# Editing a minibinder against plastocyanin

The target is plastocyanin from Pyrinomonas, possibly a single domain of it.

Target sequence: MNFKLSLASLMLMVSMTAAAMPVQKAPRKKRRTLVANVAMTNFEFKPKELHVKAGTTVVWTDEEGTHQVTSDDGRSFSSPTLNPGQTFRHRFTKTGRYPYYCSFHGGKGGSGMSGVIIVER

Starting binder: DELKKEIAAILKEIAPALSKLYFAAREEEEKNKGSEKAKVYEKIAKILKELIDEAIELYQKVEKELAQ

Co-folded model of the target and the binder:
Amino acid sequence: MNFKLSLASLMLMVSMTAAAMPVQKAPRKKRRTLVANVAMTNFEFKPKELHVKAGTTVVWTDEEGTHQVTSDDGRSFSSPTLNPGQTFRHRFTKTGRYPYYCSFHGGKGGSGMSGVIIVER
Amino acid sequence: DELKKEIAAILKEIAPALSKLYFAAREEEEKNKGSEKAKVYEKIAKILKELIDEAIELYQKVEKELAQ
């Protein structure tokens, strides 16, 4: 299947056009990647409340038990089922409060195994 | 496999329902800390955790079969 070569050529031409513009380097590329961590163990998220700046990637790591990460609004983020050693990642770009819960051990509105991500400028 | 879908749905609802009881038992244990009543709630919470773990394990097995 040679169809992919033709697609790759198109992507390259678009890239070269964009690369000719100096704007790519100005802002920074450079925002440094921000990462914050939440551990999942023994029916809880640690920390329960996490403050991050917009642009931060939050990494949930399952340390014990079977868990799942679901935003209260049902659409902002949702993980697959997680077992010990597995992670789920979500990048937060919009400021606001993002309550969430484990679908096995908690529920909406801060019930049971639940937490909140607070995204600030 | 309509029956397997129904079983998975029920198991997915049972886990958080039992978890509410688990948290209530842990709350009562803390309220009664240092008494014999706290020991009863501790045992109840332990039993509930075992049931929750079993429900989740079964849910995962049924989901795996449905994915085939």
């Amino acid at each position: 299947m040679n169809f992919k070569l033709s697609l790759a050529s198109l992507m390259l031409m678009v890239s070269m056009t964009a690369a000719a513009m100096p704007v790519q380097k100005a802002p920074r590329k450079k925002r440094r990647t921000l990462v914050a961590n939440v551990a999942m163990t023994n029916f809880e998220f640690k920390p329960k409340e996490l403050h991050v700046k917009a642009g931060t990637t939050v990494v949930w790591t399952d340390e014990e038990g079977t868990h799942q990460v679901t935003s209260d609004d049902g659409r902002s983020f949702s993980s697959p089922t997680l077992n010990p050693g597995q992670t789920f990642r979500h990048r937060f770009t919009k400021t606001g409060r993002y309550p969430y819960y484990c679908s096995f051990h908690g529920g909406k509105g801060g019930s049971g195994m639940s937490g909140v991500i607070i995204v600030e400028r | 496999d309509e029956l397997k879908k129904e079983i998975a749905a029920i198991l997915k609802e049972i886990a958080p329902a039992l978890s509410k009881l688990y948290f209530a038992a842990r709350e009562e244990e803390e309220k009664n800390k240092g008494s014999e009543k706290a020991k009863v709630y501790e045992k109840i919470a332990k039993i509930l955790k075992e049931l929750i773990d079993e429900a989740i394990e079964l849910y995962q097995k049924v989901e795996k079969e449905l994915a085939q």

All structures and outcomes here are computed, with each effect judged from a modelled interface and nothing measured in a lab.

## Variant 1

What happens when the binder's first helix takes the edits Lys12 to Thr and Phe23 to Trp?

Result: The variant ranks far lower than the starting design. Lys12 originally lies against the target's Ser103 and Phe104, and Phe23 against its Phe43, Gly112 and Met113. The edited binder cannot be placed reliably. Threonine may be too short or tryptophan too bulky, but their effects cannot be separated.

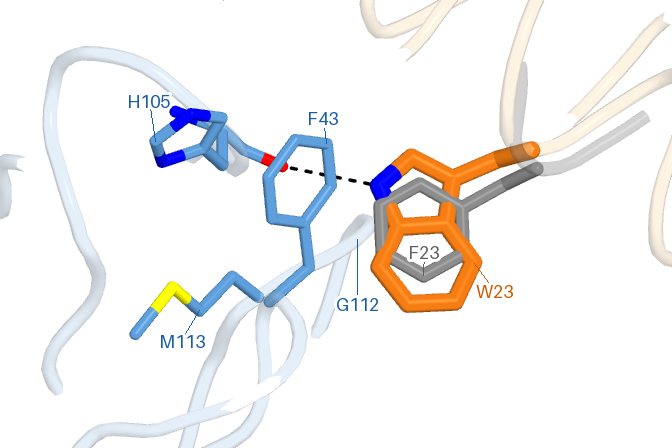
Phe23 to Trp near target Phe43, His105, Gly112 and Met113, with the old side chain gray, the new one orange and target residues blue. Each close-up shows one of several predicted models, with close polar atoms joined by dashes; some don't hold up in repeat predictions, and the text doesn't count them.

## Variant 2

How does the binder fare with Ser19 to Asp in helix 1 and Gln60 to Tyr in helix 2?

Result: It is predicted to bind far worse. Ser19 hydrogen-bonds to the target's Phe104 backbone and rests on His105, while Gln60 grazes Thr66, Thr81 and Asn83. The variant docks differently: Asp19 touches and hydrogen-bonds to His105, and Tyr60 bonds to the Phe43 backbone and meets Gly112. New hydrogen bonds need not mean a better fit.

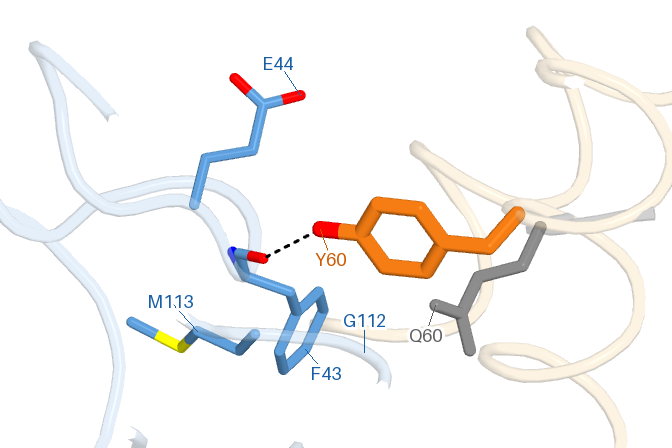
Gln60 to Tyr near target Phe43, Glu44, Gly112 and Met113, with the old binder overlaid on the new pose.

## Variant 3

What if Gln60 to Tyr is paired with Ala15 to Pro in the binder's first helix?

Result: The modelled interface deteriorates sharply. Ala15 normally touches the target's Phe104 and Gln60 sits at the fringe, but now no dependable pose emerges. Proline cannot donate a backbone hydrogen bond and may distort the helix beside the existing Pro16, though the tyrosine could also be responsible.

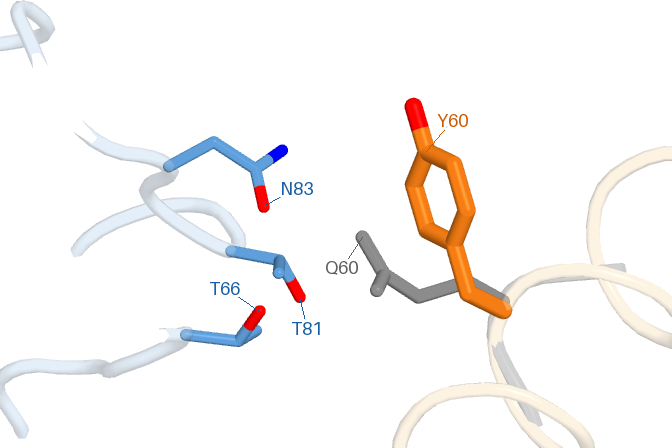
Gln60 to Tyr with target Thr66, Thr81 and Asn83.

## Variant 4

What do Ser19 to Asn and Ile56 to Asn, one on each binder helix, do?

Result: They make a much poorer predicted binder, with no trustworthy placement. In the starting design, both positions touch the target's Phe104 and His105, and Ile56 also meets Thr66. Asparagine may crowd the serine's space or replace the isoleucine's hydrophobic packing poorly.

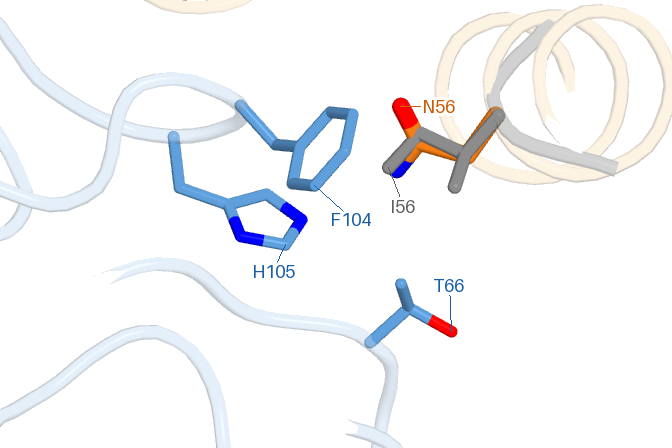
Ile56 to Asn near target Thr66, Phe104 and His105, with the variant overlaid on the earlier pose.

## Variant 5

What follows from Ile56 to Glu and Gln60 to Leu, a turn apart on the binder's second helix?

Result: The design ranks far lower, and its position on the target becomes uncertain. Glutamate puts a charge where isoleucine meets the target's Phe104 ring, which is probably costly. Leucine also removes a polar group near Thr66 and Asn83.

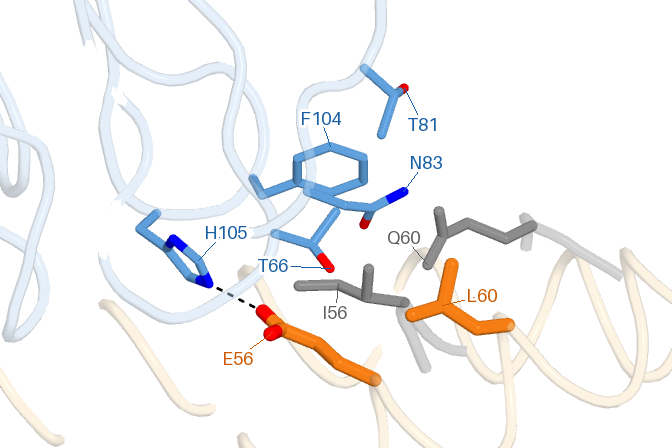
Ile56 to Glu and Gln60 to Leu with target Thr66, Thr81, Asn83, Phe104 and His105.

## Variant 6

How do Tyr22 to Met and Phe23 to Leu, neighbors in helix 1, affect the binder?

Result: Predicted binding is far worse. Both original rings lie against the target's Phe43, and the variant has no reliable pose. The replacements are still hydrophobic, which suggests that ring shape or size matters at one or both positions.

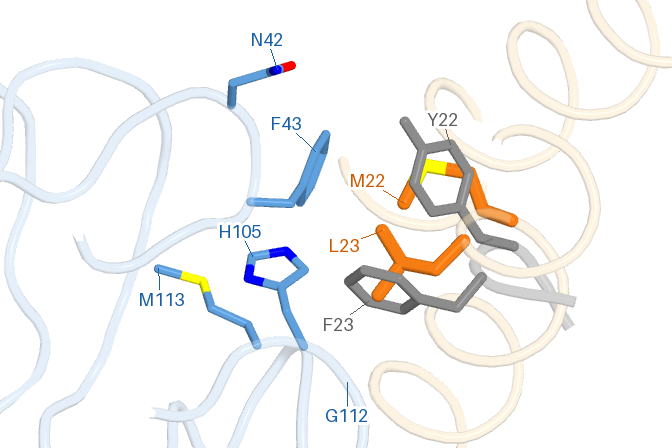
Tyr22 to Met and Phe23 to Leu with target Asn42, Phe43, His105, Gly112 and Met113.

## Variant 7

What comes of Ala15 to Asn in the binder's first helix and Ile56 to Met in its second?

Result: The modelled interface deteriorates greatly. Both original residues contact the target's Phe104, and no convincing arrangement survives the edits. Asparagine is more polar and less helix-friendly than alanine, while flexible methionine lacks isoleucine's branched shape. Either could loosen the fit.

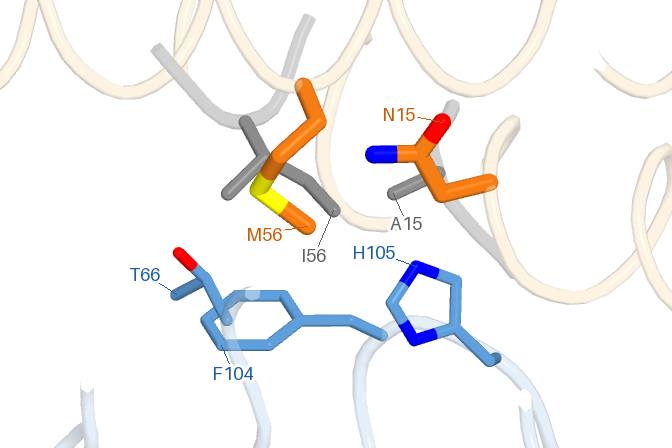
Ala15 to Asn and Ile56 to Met with target Thr66, Phe104 and His105.

## Variant 8

Where do Ile52 to His and Ile56 to Lys, both in helix 2, leave the binder?

Result: It ranks far below the best design so far and cannot be docked with confidence. Ile52 normally meets the target's Phe43, and Ile56 its Thr66, Phe104 and His105. Making both polar probably spoils the hydrophobic face that helix 2 offers these rings.

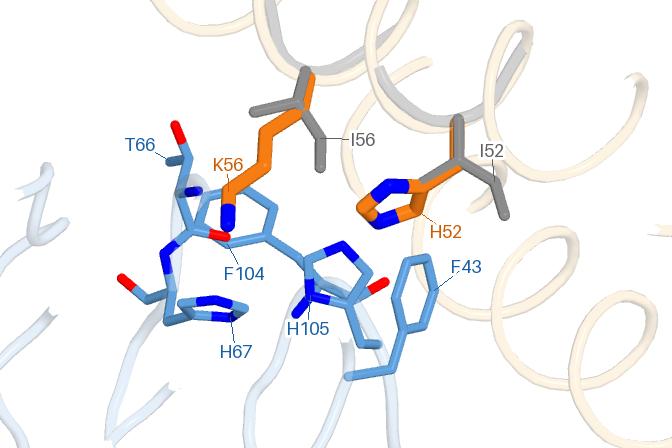
Ile52 to His and Ile56 to Lys near target Phe43, Thr66, His67, Phe104 and His105, overlaid on the earlier pose.

## Variant 9

What about Phe23 to Tyr and Ile56 to Gln, on the binder's first and second helices?

Result: This is a far poorer predicted binder, with an unsettled pose. The edits bring a hydroxyl to the contact with the target's Phe43, Gly112 and Met113, and an amide to the one with Phe104 and His105. Either group may be hard to bury.

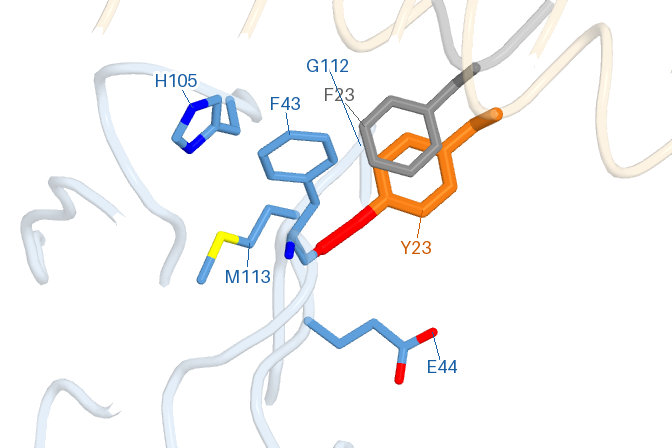
Phe23 to Tyr with target Phe43, Glu44, His105, Gly112 and Met113.

## Variant 10

How does the binder respond to Phe23 to Leu in helix 1 with Gln60 to Glu in helix 2?

Result: The variant is predicted to bind much worse, and no clear pose is found. Tyr22 stays this time, but leucine may cover the target's Phe43 and Met113 less fully than phenylalanine. The new charge near Thr66, Thr81 and Asn83 could also contribute.

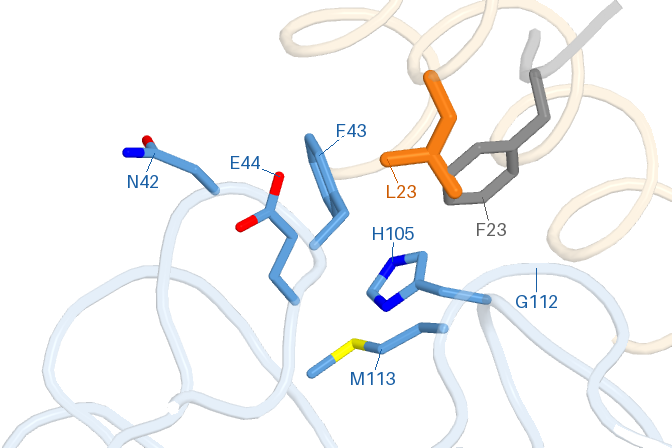
Phe23 to Leu with target Asn42, Phe43, Glu44, His105, Gly112 and Met113.

## Variant 11

What is the effect of Leu3 to Glu and Val40 to Thr, early in the binder's first and second helices?

Result: The variant ranks higher and becomes the best design so far, so both edits carry forward. Neither position contacts the target steadily before or after. Elsewhere, the binder's Gln60 gains a hydrogen bond to the target's Thr66. The contacts do not explain how these more polar residues might bring that about.

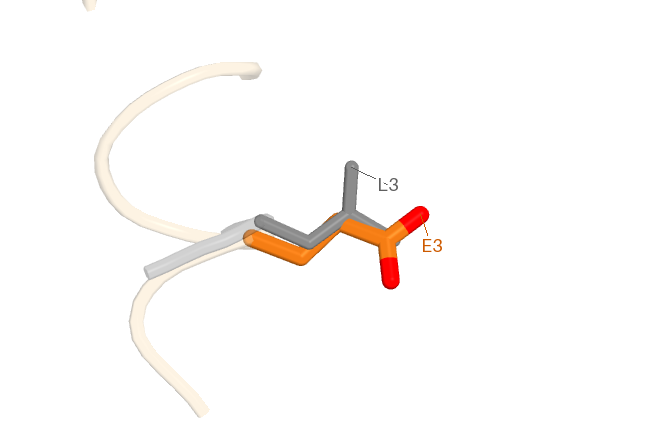
Leu3 to Glu, with the old binder overlaid on the new pose and no target residue close enough to draw.

## Variant 12

What changes with Glu50 to Asp and Gln60 to Phe in the binder's second helix?

Result: The modelled interface deteriorates severely, leaving no credible pose. Glu50 has no steady target contact, but Gln60 now hydrogen-bonds to the target's Thr66 and Asn83, which a phenylalanine side chain cannot do. That loss is a plausible cause, although aspartate may also weaken the helix.

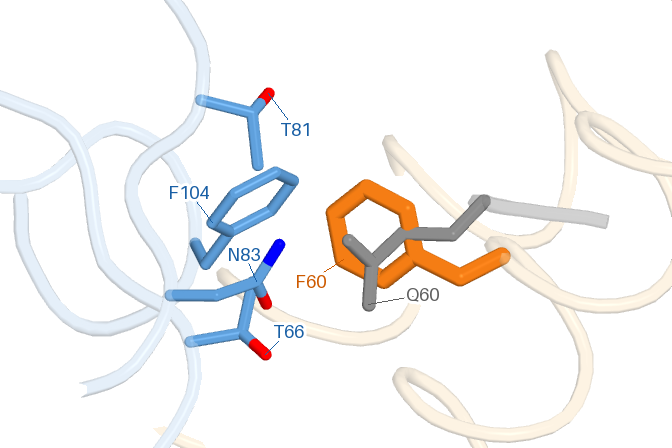
Gln60 to Phe with target Thr66, Thr81, Asn83 and Phe104.

## Variant 13

What do Pro16 to Lys and Glu30 to Lys, both in helix 1, mean for the binder?

Result: The design is a better predicted binder, and both edits are kept. Pro16 touches the target's Phe104, whereas Lys16 reaches Ser103 as well, and the binder's Ala15 loses its Phe104 contact. Position 30 has no steady contact in either form. A longer side chain at 16 and a more regular helix may help, but neither edit is tested alone.

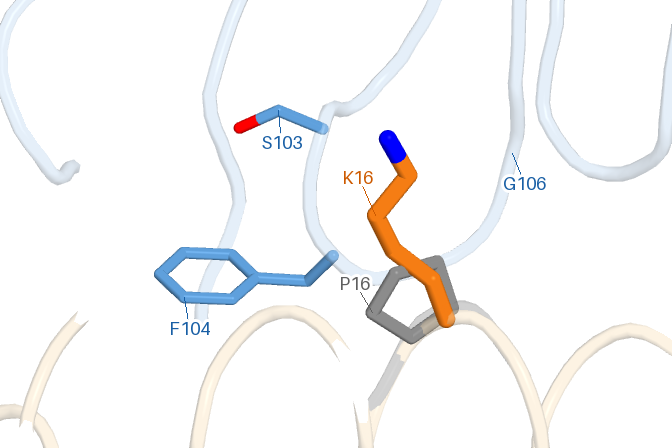
Pro16 to Lys with target Ser103, Phe104 and Gly106.

## Variant 14

How does the binder do with Phe23 to Tyr in helix 1 and Gln60 to Leu in helix 2?

Result: It ranks far lower than the best design so far. Tyr23 keeps the contacts with the target's Phe43, Gly112 and Met113 and adds a hydrogen bond to the Phe43 backbone. Leu60 touches Thr66, giving up glutamine's Thr81 contact and its bond to Asn83. That loss may outweigh the new bond, or the hydroxyl may itself be unfavorable.

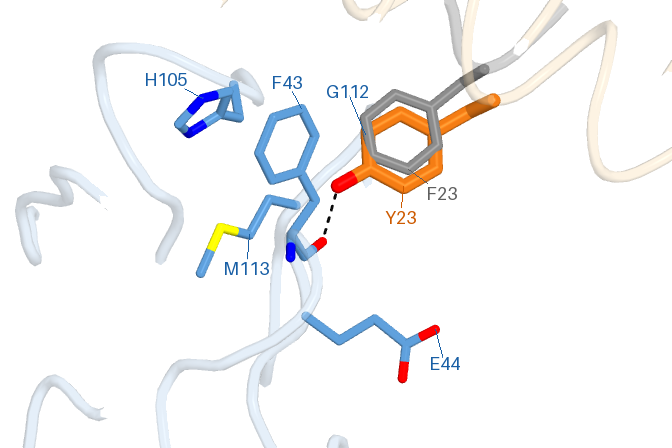
Phe23 to Tyr with target Phe43, Glu44, His105, Gly112 and Met113.

## Variant 15

What happens with Lys12 to Ser and Lys16 to Tyr, a turn apart on the binder's first helix?

Result: Predicted binding becomes much worse, and the placement is unreliable. In the best design so far, both lysines lie against the target's Ser103 and Phe104, and Lys12 hydrogen-bonds to Gln68 and Ser103. Serine probably cannot reach that far, and tyrosine may fit less readily than flexible lysine.

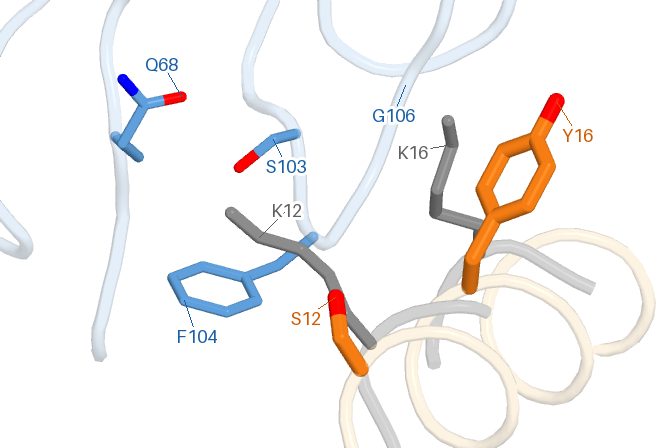
Lys12 to Ser and Lys16 to Tyr with target Gln68, Ser103, Phe104 and Gly106.

## Variant 16

What results from Lys12 to Ala in the binder's first helix and Tyr59 to Phe in its second?

Result: The variant ranks far lower. Both original residues touch the target's Phe104, but the binder now adopts another pose, with Ala12 brushing Phe43 and Phe59 against Asn42. Losing the lysine's reach and hydrogen bonds may release the original arrangement, though the missing tyrosine hydroxyl could matter too.

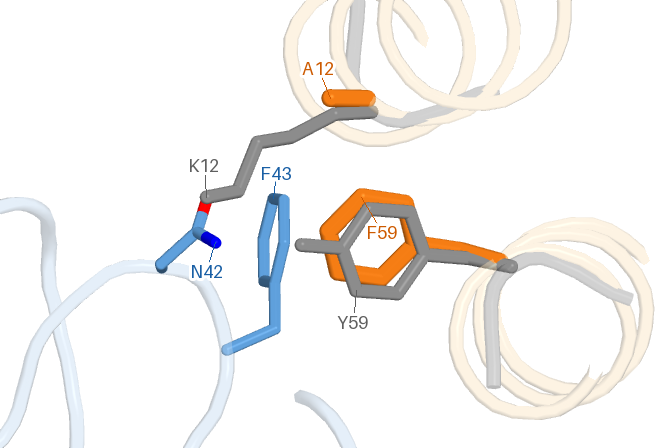
Lys12 to Ala and Tyr59 to Phe near target Asn42 and Phe43, with the old binder overlaid on the new pose.

## What does this target want from a binder?

The best design overall is variant 13, carrying Leu3 to Glu, Pro16 to Lys, Glu30 to Lys and Val40 to Thr. It ranks higher than the start, and its interface is confidently predicted.

Final binder: DEEKKEIAAILKEIAKALSKLYFAAREEEKKNKGSEKAKTYEKIAKILKELIDEAIELYQKVEKELAQ

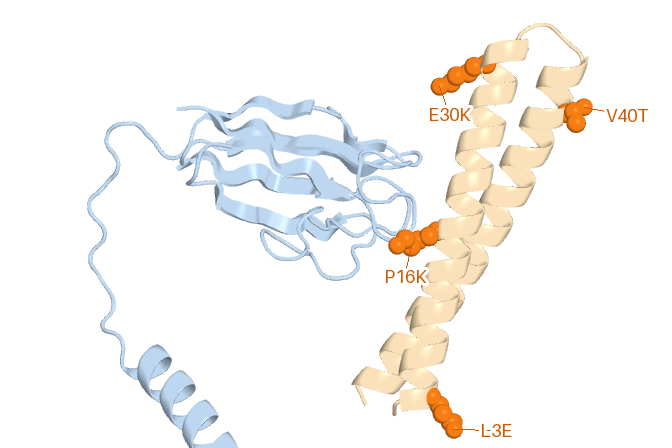
The final complex, with the target pale blue, the binder pale orange and the edited side chains as orange spheres.

The predictions favor covering two aromatic patches on the target's loops. Around Phe43, the binder uses the rings of Tyr22 and Phe23, hydrophobic Ile52 and the long chain of Lys49. Around Phe104 and His105, it uses branched Ile56, aromatic Tyr59 and small Ser19, which hydrogen-bonds to the target's backbone.

At the edges, they favor long polar side chains on the binder: Lys12 bonding to the target's Gln68 and Ser103, Lys16 lying against Ser103 and Phe104, and Gln60 bonding to Asn83.

Because the edits come in pairs, single-position preferences remain inferences. The predictions argue against shortening the binder's Lys12, enlarging Ser19, making Ile52 or Ile56 polar, replacing Phe23 even with another ring, or trading Gln60 for a hydrophobic, aromatic or acidic residue.